# Mutating a minibinder against galectin-3-binding protein

The target is the SRCR domain of bovine galectin-3-binding protein.

Target sequence: MRLADGGSANQGRVEIYYNGQWGTVCENMWDLTDASVVCRALGFQNATEALGGAAFGPGYGPIMLDEVRCTGTEPSLANCSSLGWMRSNCRHDKDASVICT

Starting binder sequence: SKFEFYYNIYKKYDSSAKEYKYLYELAIKNGASDDEIKYTERLANFKEGKAEHYYRRALEAYKEEQ

The predicted pose of the binder on its target:
């Protein structure tokens, strides 16, 4: 899991590695609880923004996760509830991003 | 600019919210399944809330730039 195209290490589009490739996360149900799981997994304290709409630009590859519903204690996004791997009808203009603190 | 950043996000959420509100109304009119009606309503409400949030963030950024 990594942040891309944010201009700083603490922000960017969320990208996740699955089945041999990098992909993105859709904005549907994307909230601060989900963003906090990302930020903490990357070594930050918390999240301040859970952004959609490809706020830092669209990514490429599959939409890996959609309707992510973290409880906040998961070690990574892979452990959160979702529609399942690569099950999304979103496009990359709805890619999810974070700002960490 | 910070204003343009948040305003662009607002516009995308607003457009998506209107799309899902239309799909919700269509699902009711056509007697779609309860699951489809709940899904379209849930997404419409979610995206409307996010649009409102980022509209406010854009206004805050605008005031800061004055």
């Amino acid at each position: 899991m990594r942040l891309a195209d944010g201009g700083s290490a603490n922000q960017g589009r969320v990208e996740i590695y699955y089945n041999g490739q990098w992909g993105t996360v859709c904005e549907n149900m994307w909230d601060l609880t989900d963003a906090s799981v990302v930020c903490r997994a990357l070594g930050f304290q918390n999240a301040t923004e859970a952004l959609g709409g490809a706020a830092f630009g669209p990514g490429y590859g599959p939409i890996m996760l959609d309707e992510v519903r973290c409880t906040g204690t998961e070690p990574s996004l892979a452990n959160c509830s979702s529609l399942g791997w690569m099950r999304s009808n979103c496009r990359h203009d709805k890619d999810a991003s974070v700002i960490c603190t | 600019s910070k204003f343009e950043f948040y305003y662009n996000i607002y516009k995308k959420y607003d457009s998506s919210a209107k799309e899902y509100k239309y799909l919700y109304e269509l699902a009711i009119k056509n007697g779609a399944s309860d699951d489809e009606i709940k899904y379209t309503e849930r997404l419409a409400n979610f995206k409307e809330g996010k649009a409102e949030h980022y509209y406010r963030r854009a206004l805050e950024a605008y005031k800061e730039e004055q």

All structures and binding effects described here are model predictions, not experimental findings.

Mutant 1. The F46L + H53K variant is predicted to bind the target far less tightly than the starting design, which remains the incumbent. On the binder's second helix, Phe46 lies against target loop residues Asn28, Met29 and Trp30, while His53 only grazes target Glu49. The mutant cannot be placed reliably. Losing the ring at 46 is a plausible cause, but the mutations are not separated.

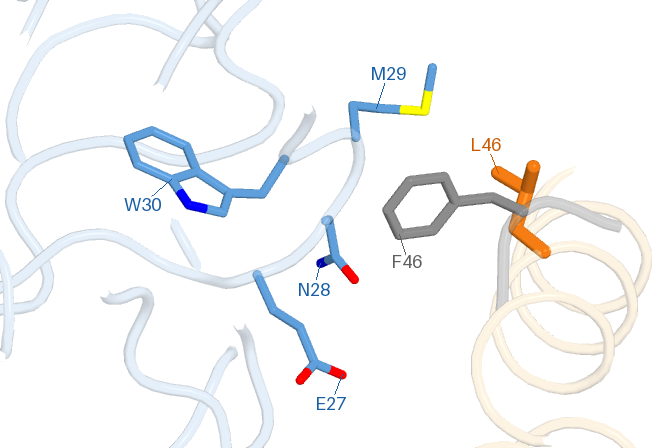
F46L near target Glu27, Asn28, Met29 and Trp30, with the old side chain in gray, the new one in orange and target residues in blue. Throughout, dashed lines are the polar contacts of just the one model drawn; the text counts only contacts that most of the models share.

Mutant 2. L43E likely disfavors complex formation strongly, and is dropped. Binder Leu43, on the second helix, rests against target Asn28, whereas the glutamate version has no dependable binding mode. Replacing a nonpolar contact with a negative charge near target Glu67 may be costly.

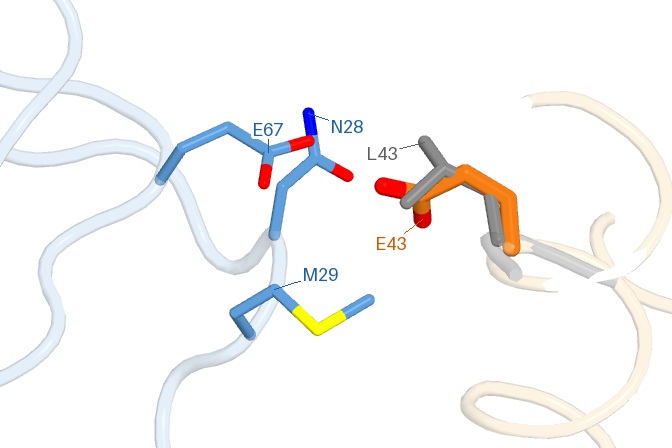
L43E beside target Asn28, Met29 and Glu67.

Mutant 3. It seems from the model that Y54I is favorable to binding, and it joins the incumbent. Binder Tyr54, on the second helix, hydrogen-bonds to target Glu49 and the Ala50 backbone and leans on Leu51. Isoleucine only brushes Leu51, and binder Lys50 loses its bond to the target's Trp30 backbone. However, binder Ile9 now reaches Leu51, so the helices may settle better against this strand without the tyrosine.

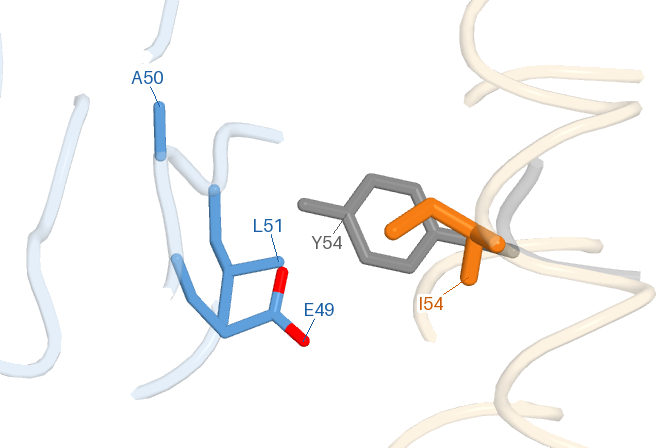
Y54I beside target Glu49, Ala50 and Leu51.

Mutant 4. The F46H variant is expected to bind more tightly than the incumbent, and replaces it. Like phenylalanine, binder His46 packs against target Met29 and Trp30. It gives up the Asn28 contact but adds a hydrogen bond to the Met29 backbone. A compact ring with polar nitrogens probably suits a loop that offers both nonpolar surface and exposed backbone.

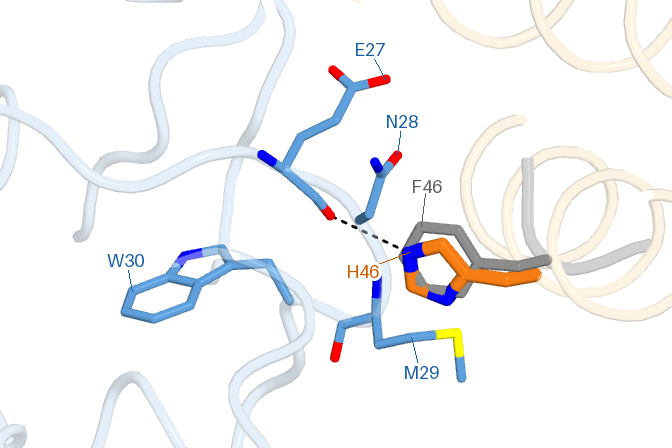
F46H with target Glu27, Asn28, Met29 and Trp30.

Mutant 5. K50R + I54F likely favors complex formation, and both mutations are carried forward. Binder Arg50 keeps the lysine's hydrogen bond to the target's Ala50 backbone, and Phe54, like isoleucine, contacts target Leu51. Elsewhere, binder Tyr6 loses a hydrogen bond to target Glu49, and Ile9 leaves Leu51. These contacts do not explain the gain, and neither mutation can be credited alone.

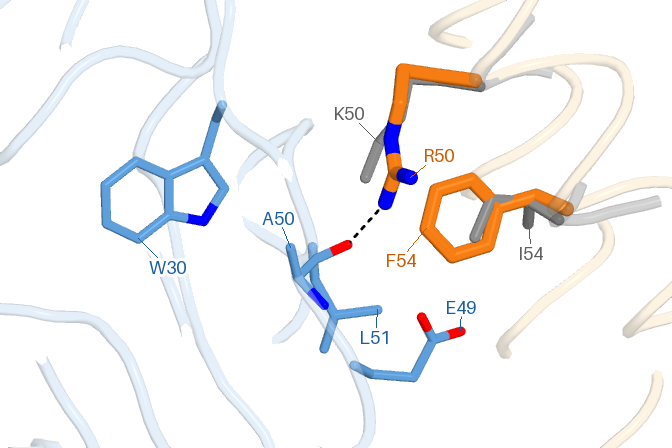
K50R + I54F with target Trp30, Glu49, Ala50 and Leu51.

Mutant 6. H46L + R50V appears highly unfavorable to predicted binding, and is discarded. In the incumbent, His46 hydrogen-bonds to the backbone of target Glu27, Met29 and Trp30, and Arg50 to that of Ala50. Leucine and valine side chains cannot form such bonds, which may be why no convincing complex emerges.

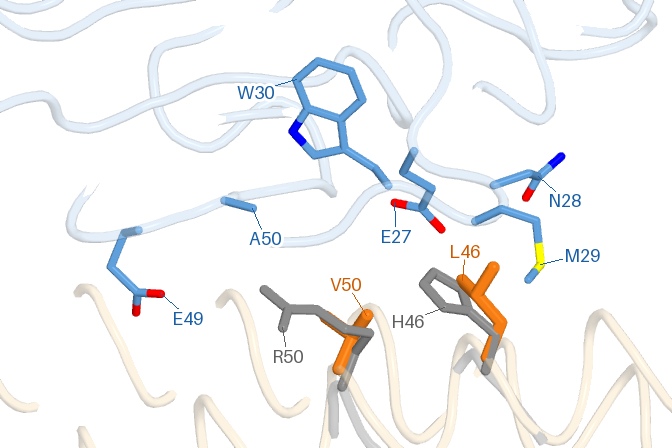
H46L + R50V, overlaid on the incumbent's pose, with target Glu27, Asn28, Met29, Trp30, Glu49 and Ala50.

Mutant 7. The H46F variant is modelled to bind less tightly than the incumbent, so histidine stays. The restored phenylalanine covers target Asn28, Met29 and Trp30 but offers their backbone no hydrogen bonds. This reversal agrees with mutant 4 and suggests that packing alone does not fully satisfy the loop.

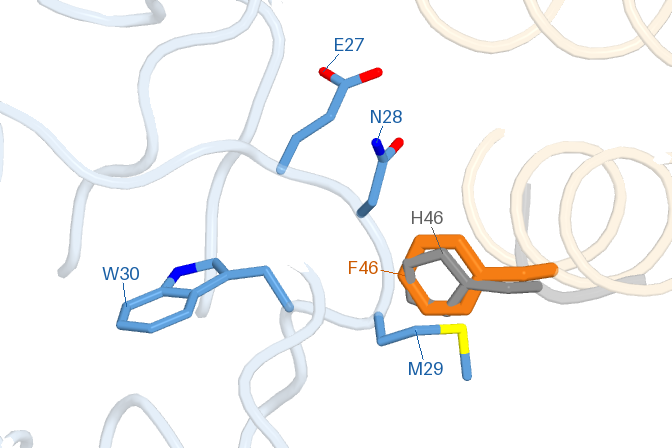
H46F with target Glu27, Asn28, Met29 and Trp30.

Mutant 8. R42Y likely disfavors complex formation by a wide margin, and is rejected. Binder Arg42, on the second helix, forms a salt bridge with target Glu67 despite the like charge of target Arg69 nearby. Tyrosine instead contacts Met29 and hydrogen-bonds to Arg69, while binder Tyr39 takes up Glu67. These additions apparently cannot offset the lost salt bridge and the loosening of binder His46 from target Glu27 and Trp30.

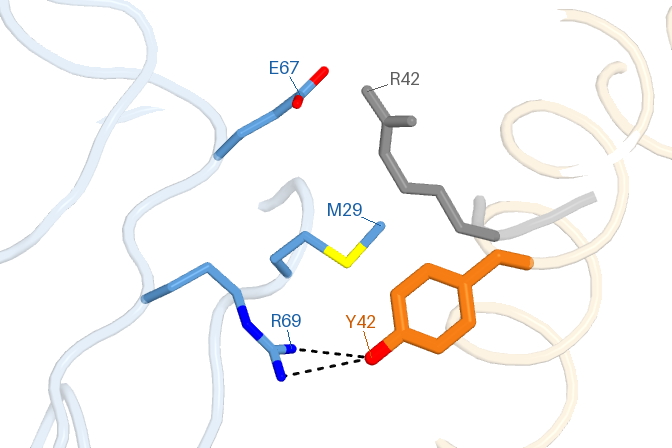
R42Y among target Met29, Glu67 and Arg69.

Mutant 9. It seems that K11R + R56N, when placed in the incumbent, is inconsequential for predicted binding, and neither is kept. Binder position 11 is on the first helix and 56 on the second. Neither makes a lasting contact with the target before or after mutation, which fits the outcome.

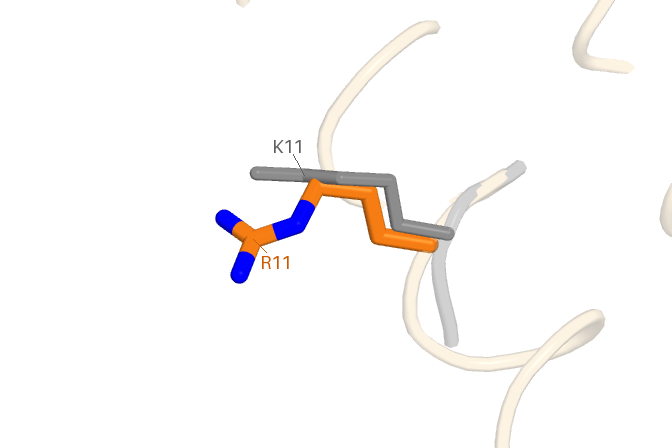
K11R, with no target residue close enough to be drawn.

Mutant 10. The Y13K + F54R variant is predicted to bind far less tightly, leaving the incumbent in place. Binder Tyr13, on the first helix, packs against target Glu27 and Gly52 and hydrogen-bonds to the Gly52 backbone, while Phe54 covers target Leu51. With both rings exchanged for flexible, charged chains, the model finds no trustworthy arrangement. Either loss could be responsible.

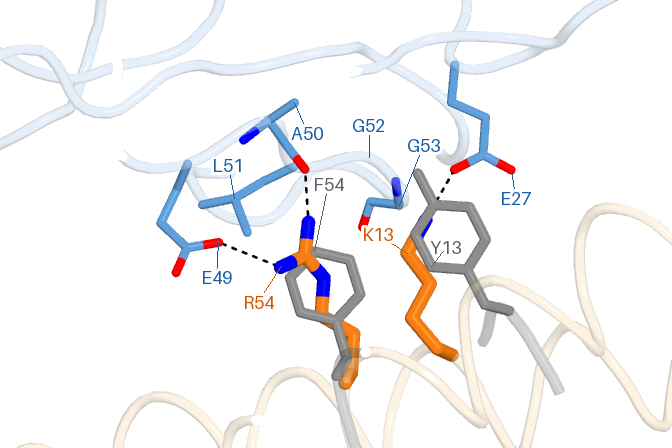
Y13K + F54R with target Glu27, Glu49, Ala50, Leu51, Gly52 and Gly53.

Mutant 11. Y39R likely leaves complex formation about unaffected, and is not adopted. Binder Tyr39, on the second helix, just skims target Glu67 and Asn89. Arginine packs against Glu67 and forms a salt bridge with it, while binder His46 loses its bond to the target's Glu27 backbone. Since binder Arg42 already pairs with Glu67, another positive partner may add little.

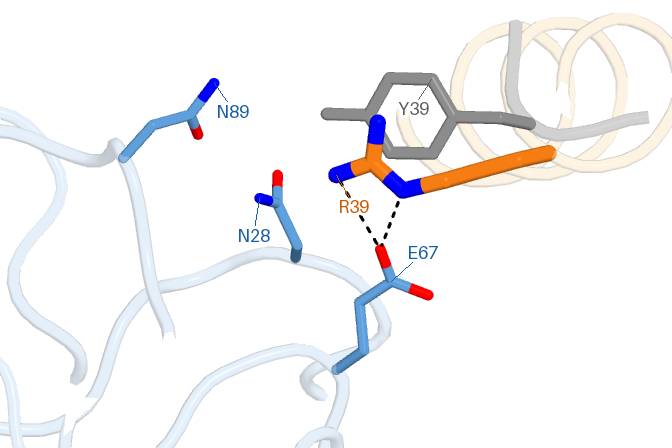
Y39R near target Asn28, Glu67 and Asn89.

Mutant 12. R50Q + R57K appears to make little difference to computed binding, so the incumbent stands. Binder Gln50 lacks the arginine's hydrogen bond to target Ala50 and only grazes that residue and Trp30. Near the end of the second helix, Lys57 preserves the salt bridge that Arg57 makes with target Glu49, though not its packing. The bond from position 50 therefore looks dispensable in this setting.

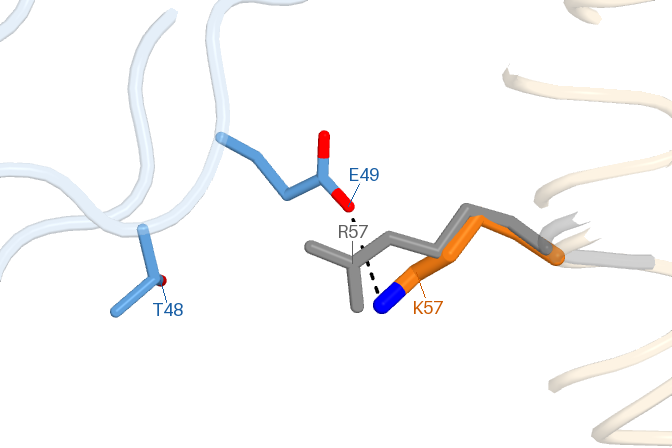
R57K beside target Thr48 and Glu49.

Mutant 13. The Y13D variant is expected to bind much less tightly than the incumbent, and is set aside. Aspartate gives up the tyrosine's packing and its bond to target Gly52, and puts a negative charge near target Glu27. Binder His46 and Arg50 also lose backbone hydrogen bonds, despite new contacts from Ile9 and Tyr39. Charge repulsion probably compounds the loss of the ring.

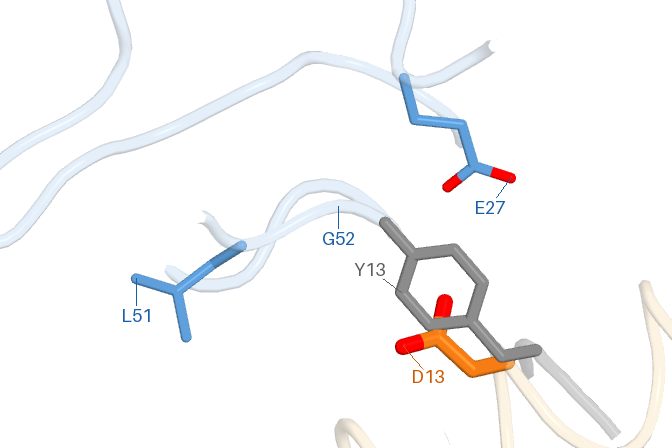
Y13D near target Glu27, Leu51 and Gly52.

Mutant 14. Y13R + K47Q likely disfavors complex formation heavily, and neither is retained. Binder Arg13 forms a salt bridge with target Glu27 but abandons Gly52. On the second helix, Gln47 trades the lysine's salt bridge to Glu27 and hydrogen bond to Asn28 for a hydrogen bond to Glu27. Although binder Tyr20 and Tyr39 gain contacts, Phe5 slips off target Leu51 and Ala55, and Lys12 stops packing on target Gly53. The first helix seems to lose its seat, though the mutations' shares are unknown.

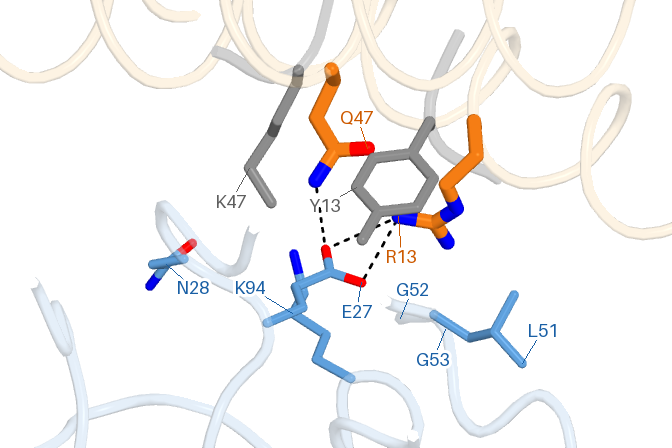
Y13R + K47Q with target Glu27, Asn28, Leu51, Gly52, Gly53 and Lys94.

Mutant 15. It seems that F5W + H46K is very unfavorable to modelled binding, and the incumbent is unchanged. Binder Phe5, on the first helix, fits against a hydrophobic patch of target Leu51, Ala55 and Phe56. Tryptophan may be too bulky there, and lysine may be a poor substitute for the His46 ring. With no credible complex to inspect, both ideas remain tentative.

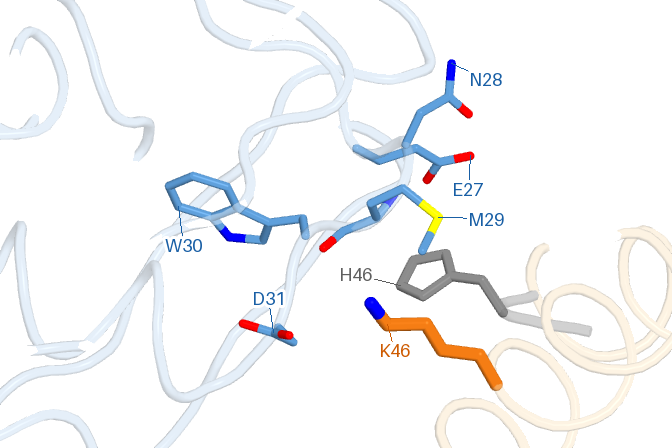
H46K near target Glu27, Asn28, Met29, Trp30 and Asp31.

Mutant 16. The F54V variant is predicted to bind about as tightly as the incumbent, which keeps Phe54. Valine hardly reaches target Leu51, but binder Ile9 moves onto that residue and Tyr6 hydrogen-bonds to target Glu49. As with isoleucine in mutant 3, neighbors seem able to compensate for a smaller nonpolar side chain.

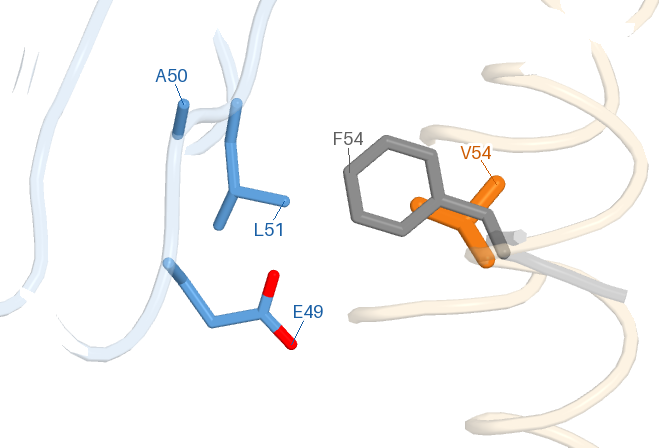
F54V beside target Glu49, Ala50 and Leu51.

Mutant 17. F5L + H46Y likely disfavors complex formation sharply, and is not carried forward. Binder Leu5 retains target Ala55 but loses Leu51 and Phe56. Tyr46 still bonds to the backbone of target Glu27 and Trp30, but not Met29, and its packing shifts from Trp30 toward Asn28. Binder Arg50 gains a salt bridge with target Glu49. Poorer coverage of the hydrophobic patch, an oversized ring at 46, or both could explain the drop.

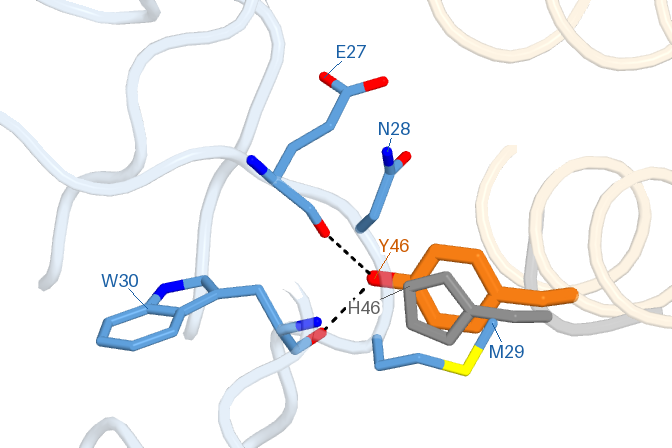
H46Y with target Glu27, Asn28, Met29 and Trp30.

Mutant 18. L43S appears strongly unfavorable to predicted binding, so leucine stays. In the incumbent, Leu43 packs against target Asn28 and Met29, whereas serine scarcely touches Met29. Binder Tyr39 gains contact with target Glu67, but His46 loses its bonds to the Glu27 and Met29 backbone. Together with mutant 2, this suggests that nonpolar bulk at 43 helps seat the helix on the loop.

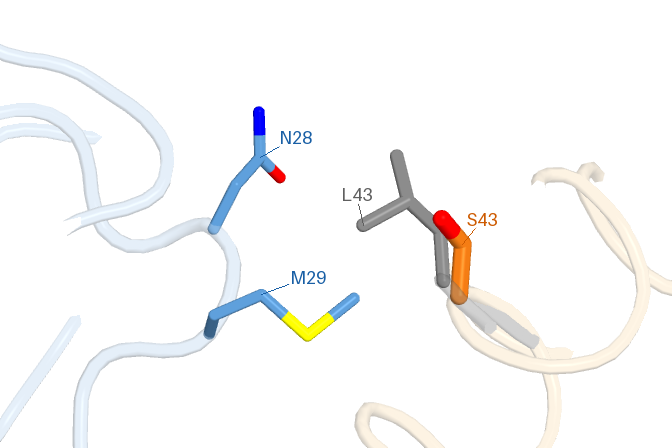
L43S beside target Asn28 and Met29.

Mutant 19. The Y13T variant is computed to bind less tightly than the incumbent, and is dropped. Threonine makes no persistent contact with the target, leaving Glu27 and Gly52 without the tyrosine, and binder His46 again loses bonds to the target's Glu27 and Met29 backbone. Because even an uncharged replacement hurts, the tyrosine's reach and packing probably matter in themselves.

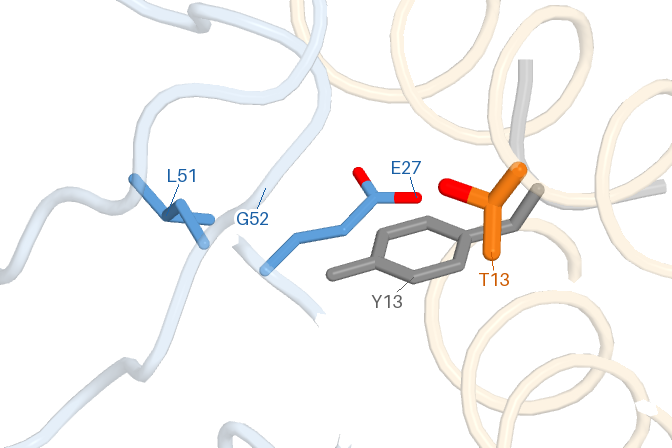
Y13T near target Glu27, Leu51 and Gly52.

The best design overall is mutant 5, which differs from the start by F46H + K50R + Y54F. It is predicted to bind far better than the starting design, with a confidently modelled interface.

Final binder sequence: SKFEFYYNIYKKYDSSAKEYKYLYELAIKNGASDDEIKYTERLANHKEGRAEHFYRRALEAYKEEQ

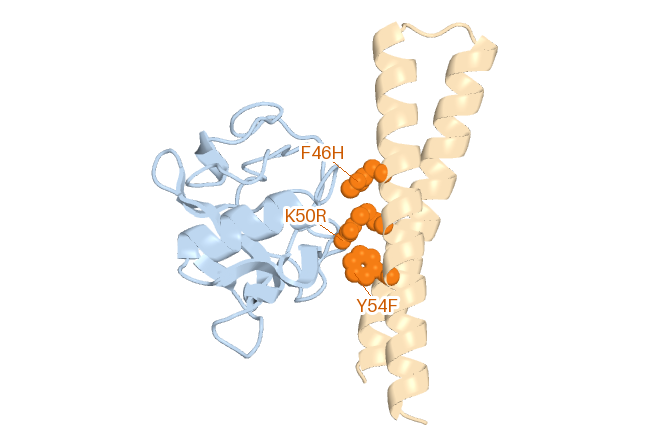
The final complex, with the target in pale blue, the binder in pale orange and the side chains that differ from the start as orange spheres.

The predictions favor a binder that meets the target's Glu27 to Trp30 loop with both packing and backbone hydrogen bonds. Histidine at binder position 46 supplies both and outperforms phenylalanine, while Leu43 adds nonpolar support. On the first helix, they favor Tyr13 against target Glu27 and Gly52. Phe5, on target Leu51, Ala55 and Phe56, also looks worth keeping, although it is only ever changed alongside position 46.

Among the target's acidic residues, the favored design pairs Glu67 with binder Arg42, Glu27 with Lys47 and Glu49 with Arg57, though only Arg42 is tested alone. Position 54 suits a nonpolar side chain near target Leu51, with latitude in size. Glutamine at 50 together with lysine at 57 is tolerated, as are the changes tried at 11, 39 and 56.

The predictions argue against acidic or small polar residues at 13 and 43, tyrosine in place of Arg42, and giving up His46. They also caution that a new salt bridge or hydrogen bond need not help, especially when it comes at the expense of established packing.